Designing a minibinder for an Oceanobacillus sojae NTPase

The starting design is a 73-residue minibinder that rests its second and third helices against an NTPase from Oceanobacillus sojae. All structures and binding effects described here come from prediction, not measurement.

Target sequence: MRNIFLITGEPRVGKSTLVKNLISRFNQEYFYGLITEEVTENSQRIGFTTVLLSRYAKQIASKHWAENKMGNYGVDIAAIDQMAQDLLHMESVFGKHILIIDEIGPMQVLSDEYRKILEALLKSSSALIIGTIYKGTDNKIIDAVKDKYSDCIHLLTCDNREQIEVFLTAEIEKYLKLNIA

Starting binder: DMEIIRTMRQLIKAVNPKNAKVVEFLLRQFQEGNVTKRELRTMLKNLYRKGKPKGEFSEEAIRLFKKLFELLA

Structure prediction before any mutation:
Amino acid sequence: MRNIFLITGEPRVGKSTLVKNLISRFNQEYFYGLITEEVTENSQRIGFTTVLLSRYAKQIASKHWAENKMGNYGVDIAAIDQMAQDLLHMESVFGKHILIIDEIGPMQVLSDEYRKILEALLKSSSALIIGTIYKGTDNKIIDAVKDKYSDCIHLLTCDNREQIEVFLTAEIEKYLKLNIA
Amino acid sequence: DMEIIRTMRQLIKAVNPKNAKVVEFLLRQFQEGNVTKRELRTMLKNLYRKGKPKGEFSEEAIRLFKKLFELLA
């Protein structure tokens, strides 16, 4: 059976922080995938960068960009395409590692390539998948993912962070014993 | 390093388009210094182990993989 855990929650509830905390508890070489990080200027968020773990980073959104607007941000869809392709290529050569997908979000799904690759990974990957997914109900593409993988979705709140962290830590430990150690 | 790069370019030409894209990605990561020789050997072995049982590789591709395994040993 496939091991997929998708964390959802209100914006800024700390979904990415939870994922980073999980990674920090283990040897980082066991993880690959995408992490989204904020880009700031003068303590103000101006964009986003996606990091392909242990390889490289690429900025995917900026307030200074005009194209493919999502709210106040221009989105570099070509950058998302490349990052998704590189993730797929990395997955094909890593074998049984823990795959991080942060975030299945409105900006990312602007890329047709990202959508195709995400579907392939969720459907067919043998990895333990730990991802974050947009909570809002105003995106039909993301809503379809949430419907299809409803059994895999876990709501993060301010009150249950420790419980979710303990649970996912245990799942990672179980996976590592069976597949890597 | 020149022989490794040359052999990887030959492998790109010898495999199907899907696998060619993977080898191109690995070559780019190696040339950019994002992976070590040890990591590259492991990744190429993983690709080989997944594809060979499925019949994805010609005799020429198999020879090129084995040459790379020796060069990266």

On the binder's second helix, V22 lies against target H89, F25 against D86, H89 and M90, and L26 against V93, while R28 forms a salt bridge with D86. Binder V35, in the following loop, meets target R55. On the third helix, M43, N46 and L47 gather around target V93, with M43 also reaching F94, and N46 and K50 hydrogen-bond to the target's backbone. Every change below is made to the binder, on the running best.

1. Is the predicted effect of V22M/F25Y/R28Y on affinity positive, negative or null? Strongly negative. These second-helix residues cover target D86, H89 and M90, and the new design cannot be placed reliably. Losing R28's charge and crowding the helix are both plausible causes, but the changes cannot be judged separately.

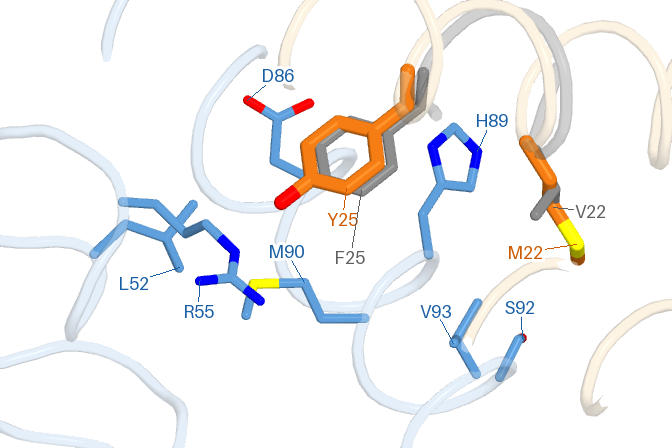
F25Y and V22M near target D86, H89 and M90, with old side chains gray, new ones orange and target residues blue. Here and below, any dashes link polar atoms that lie close in one sampled model; the text goes by what most predictions agree on, which may be fewer bonds.

2. Would E39V be preferred over the running best for engaging the target? No, the running best is predicted to bind better. E39, on the third helix, only grazes target R55, yet valine leaves the binder's position uncertain. An acid near that arginine may matter even without close contact.

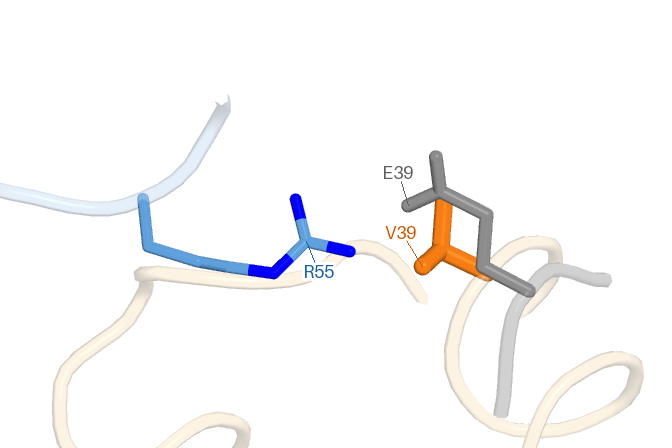
E39V beside target R55.

3. How would binding shift if the binder took on L26F? It is predicted to weaken sharply. Leucine sits against target V93, and with phenylalanine no dependable arrangement emerges. The rigid ring is probably too bulky for this spot.

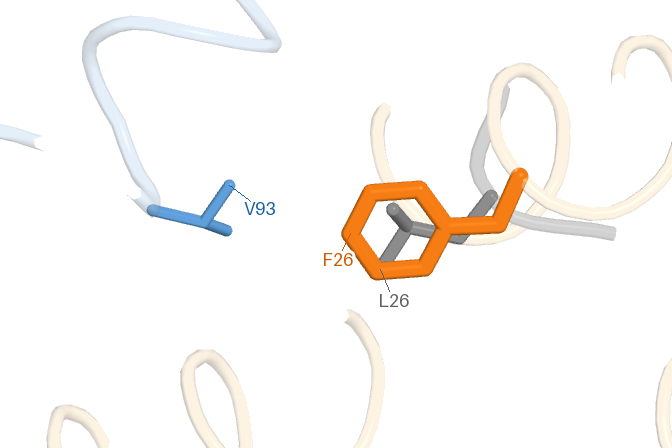
L26F beside target V93.

4. Does F25L strengthen, weaken or preserve binding? It weakens it greatly, by this estimate. Phenylalanine spans target D86, H89 and M90, whereas the leucine design finds no clear seat. Hydrophobicity alone seems insufficient without the broad, flat ring.

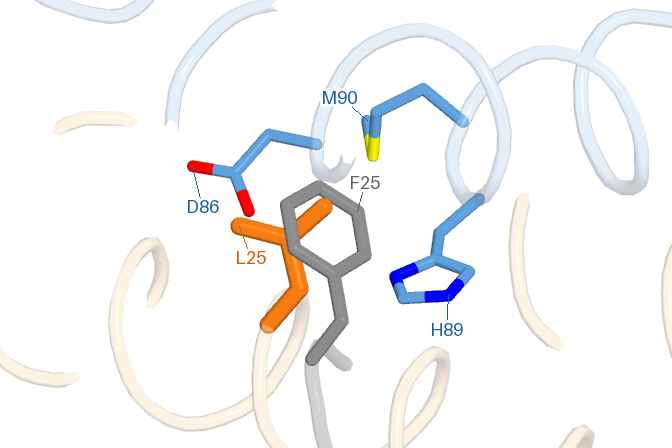
F25L with target D86, H89 and M90.

5. Is F25Q an improvement or a regression over the running best? A large predicted regression. A flexible, polar amide replaces the ring on the same patch, and the placement again becomes doubtful, suggesting that the patch needs a wide nonpolar face.

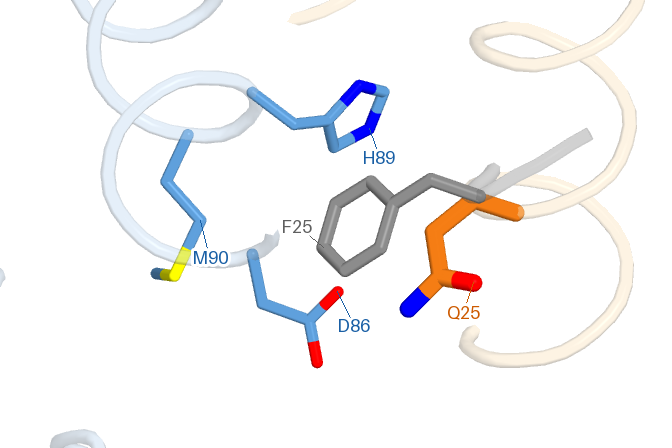
F25Q with target D86, H89 and M90.

6. Is the expected effect of K21S on affinity positive, negative or null? Positive. On the second helix, lysine merely brushes target H89, while serine hydrogen-bonds to it, which may account for the gain. This design becomes the running best, and in it binder E39 forms a salt bridge with target R55.

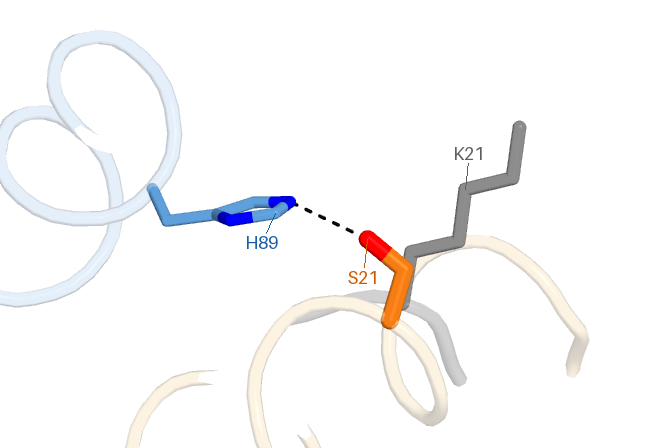
K21S beside target H89.

7. Would N34F be favored over the running best? No, its predicted binding is weaker. The loop asparagine rests on target R55, and phenylalanine keeps that contact while adding Y56. The contacts do not explain the loss, though a small polar residue may suit the loop's shape better.

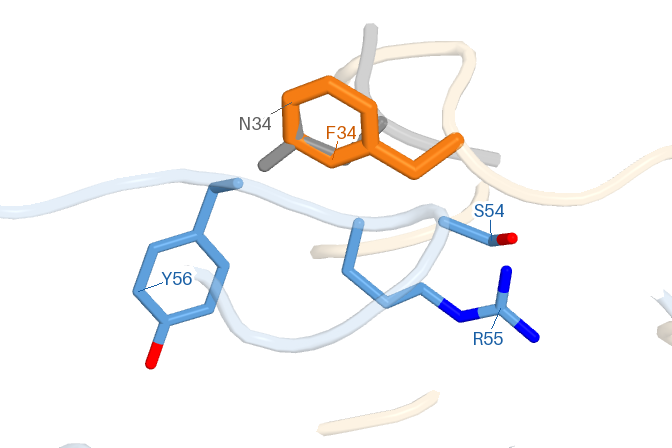
N34F with target S54, R55 and Y56.

8. How would binding shift with E39M? It would likely weaken. Glutamate's salt bridge with target R55 gives way to a glancing contact. Methionine has the reach but no charge to pair with arginine.

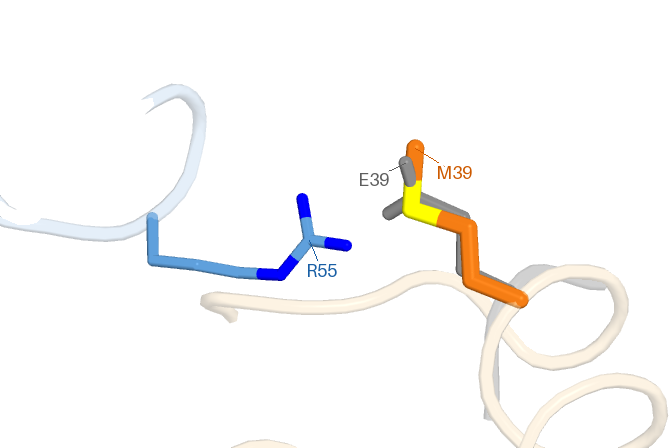
E39M beside target R55.

9. Does S21H/N34W/M43Y strengthen, weaken or preserve binding? The prediction is a severe weakening. Beforehand, S21 bonds to target H89, N34 meets R55, and M43 lies against M90, V93 and F94. With all three enlarged, the binder has no trustworthy placement, and no single change can be blamed.

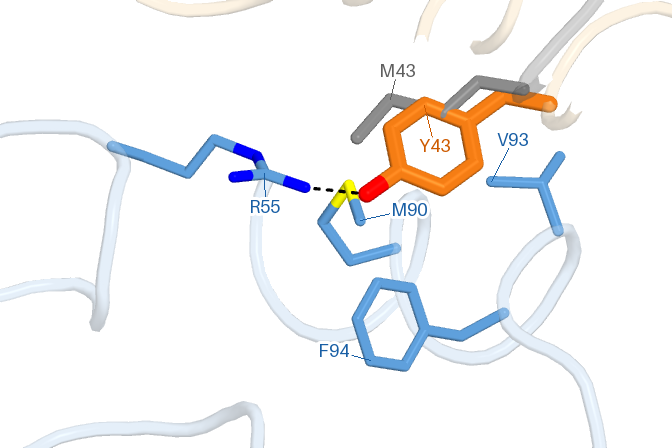
M43Y with target R55, M90, V93 and F94.

10. Is K50R an improvement or a regression? Neither; predicted binding is on par. Here the third-helix lysine hydrogen-bonds to the backbone of target E91, S92 and F94. Arginine keeps the bonds to E91 and S92, so either long, positive donor seems adequate. K50 stays.

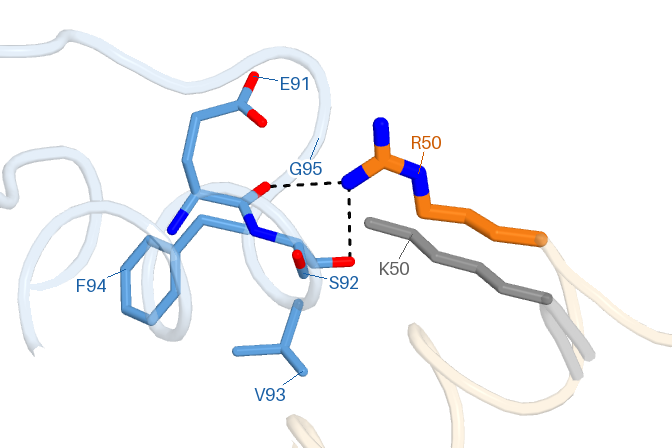
K50R with target E91, S92 and F94.

11. Is the computed effect of S21A/V35A/M43F on affinity positive, negative or null? Strongly positive. A21 gives up the hydrogen bond to target H89, and A35 draws back from R55. F43 keeps methionine's contacts with M90, V93 and F94 and adds R55. This design alone cannot apportion the credit, and all three changes carry forward.

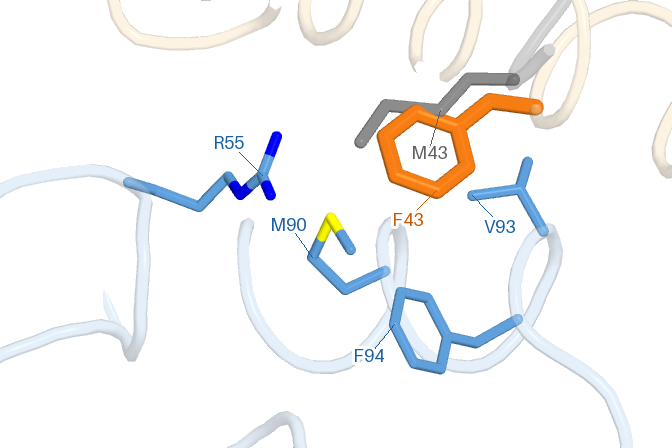
M43F with target R55, M90, V93 and F94.

12. Would F43M be preferred over the running best? No; neither is predicted to bind better. Methionine still covers target M90, V93 and F94, although it loses R55, and binder L26 slips off V93. The ring therefore seems unnecessary for the preceding gain. F43 is kept.

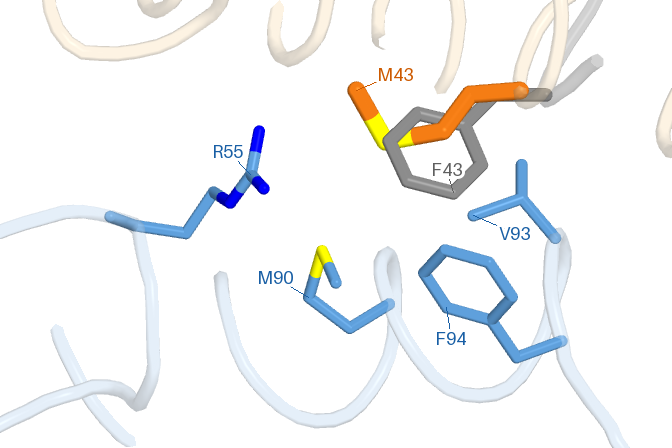
F43M with target R55, M90, V93 and F94.

13. How would binding shift with A35V? It is expected to weaken greatly. Valine presses on target R55, which alanine only skims, and L26 again leaves V93. That second loss is tolerated with F43M, so the likelier cause is branched valine crowding R55. This reversal points to V35A as a main source of the gain in design 11.

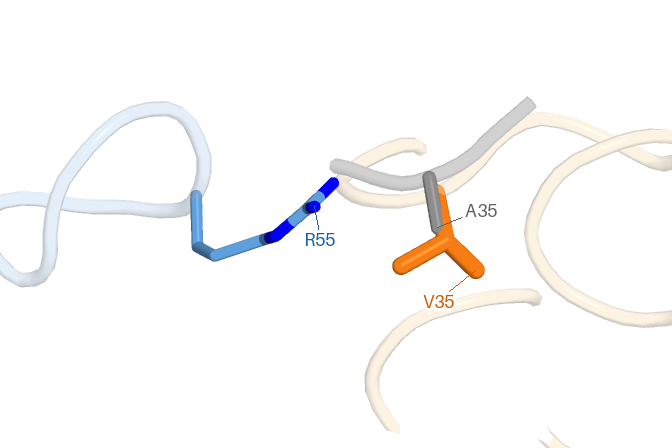
A35V beside target R55.

14. Does A21K strengthen, weaken or preserve binding? It preserves it, by this estimate. Both residues make only marginal contact with target H89, so this position appears to have room for a long, flexible side chain. A21 remains.

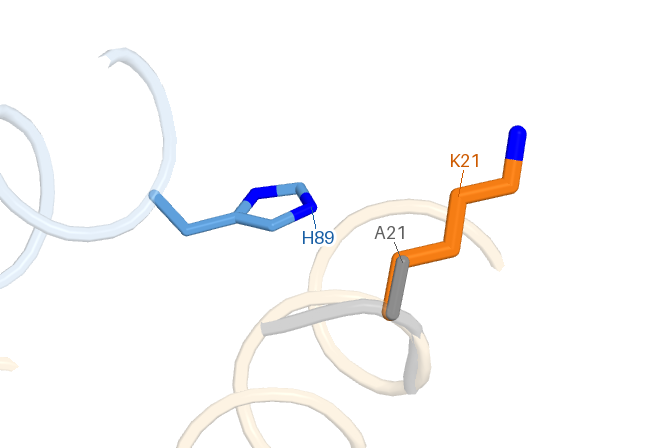
A21K beside target H89.

15. Is E39Q an improvement or a regression? A large regression in predicted binding. Glutamine nearly matches glutamate in shape but is neutral, and the salt bridge with target R55 dwindles to a faint touch. Together with the valine and methionine results, this suggests that the negative charge is what counts.

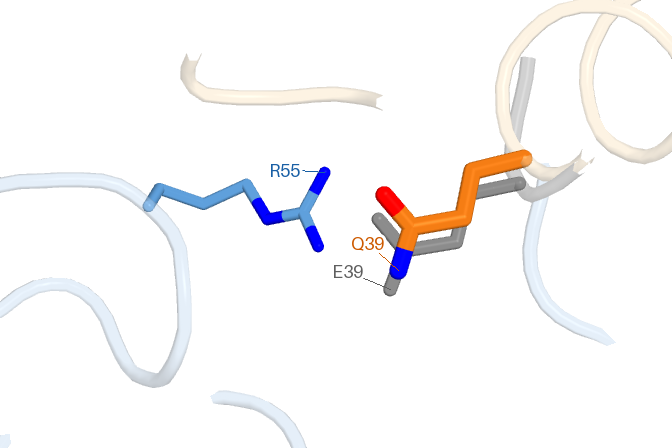
E39Q beside target R55.

16. Is the predicted effect of Q29L on affinity positive, negative or null? Positive. The second-helix glutamine hardly reaches target R55 and Y56, whereas leucine settles against R55, plausibly along the nonpolar stretch of its side chain. The change is kept.

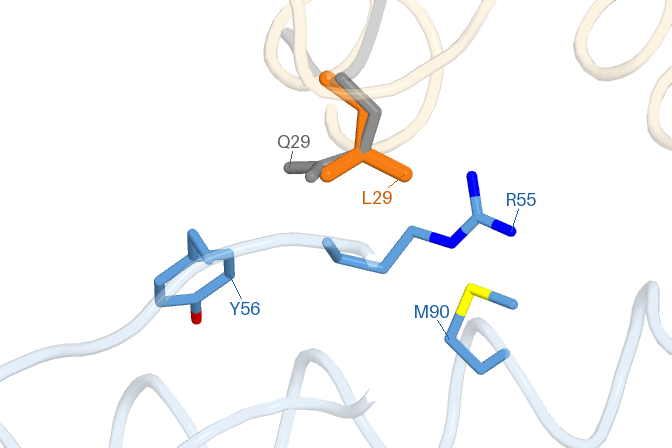
Q29L with target R55, Y56 and M90.

The overall best is design 16, which differs from the start by K21A/Q29L/V35A/M43F. It is predicted to bind far better, and its interface is modelled with confidence.

Final binder: DMEIIRTMRQLIKAVNPKNAAVVEFLLRLFQEGNATKRELRTFLKNLYRKGKPKGEFSEEAIRLFKKLFELLA

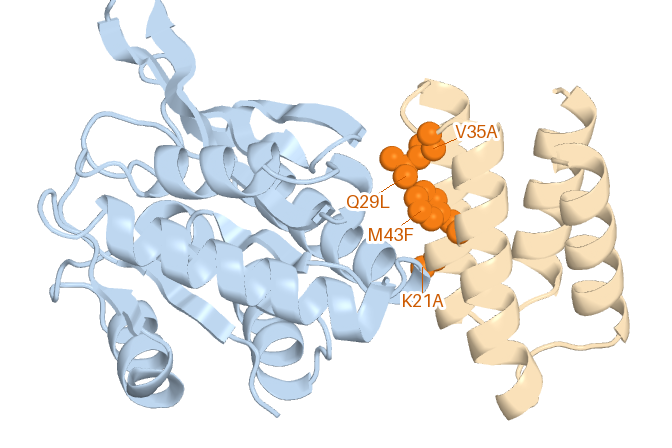
The final complex, with the target pale blue, the binder pale orange and side chains that differ from the start as orange spheres.

Against this target, the predictions favor a closely fitted hydrophobic center. Binder F25 covers target L52, D86, H89 and M90, with V22 alongside on H89. Binder L26, L47 and either phenylalanine or methionine at 43 surround target V93. Avoid leucine or glutamine at 25 and phenylalanine at 26.

Around target R55, they favor a negative charge at binder position 39, leucine at 29, asparagine over phenylalanine at 34, and a small alanine at 35. Avoid neutralizing E39 or adding bulk to that loop, since more contact there does not mean better predicted binding.

At the edges, binder R28 pairs with target D86, binder R38 pairs with target E29, and binder N46 hydrogen-bonds to the backbone of target V93, though none of these is tested alone. Position 50 accepts lysine or arginine as a donor to the target's backbone. Position 21 is also tolerant: alanine and lysine perform alike, and serine outdoes lysine in the starting design.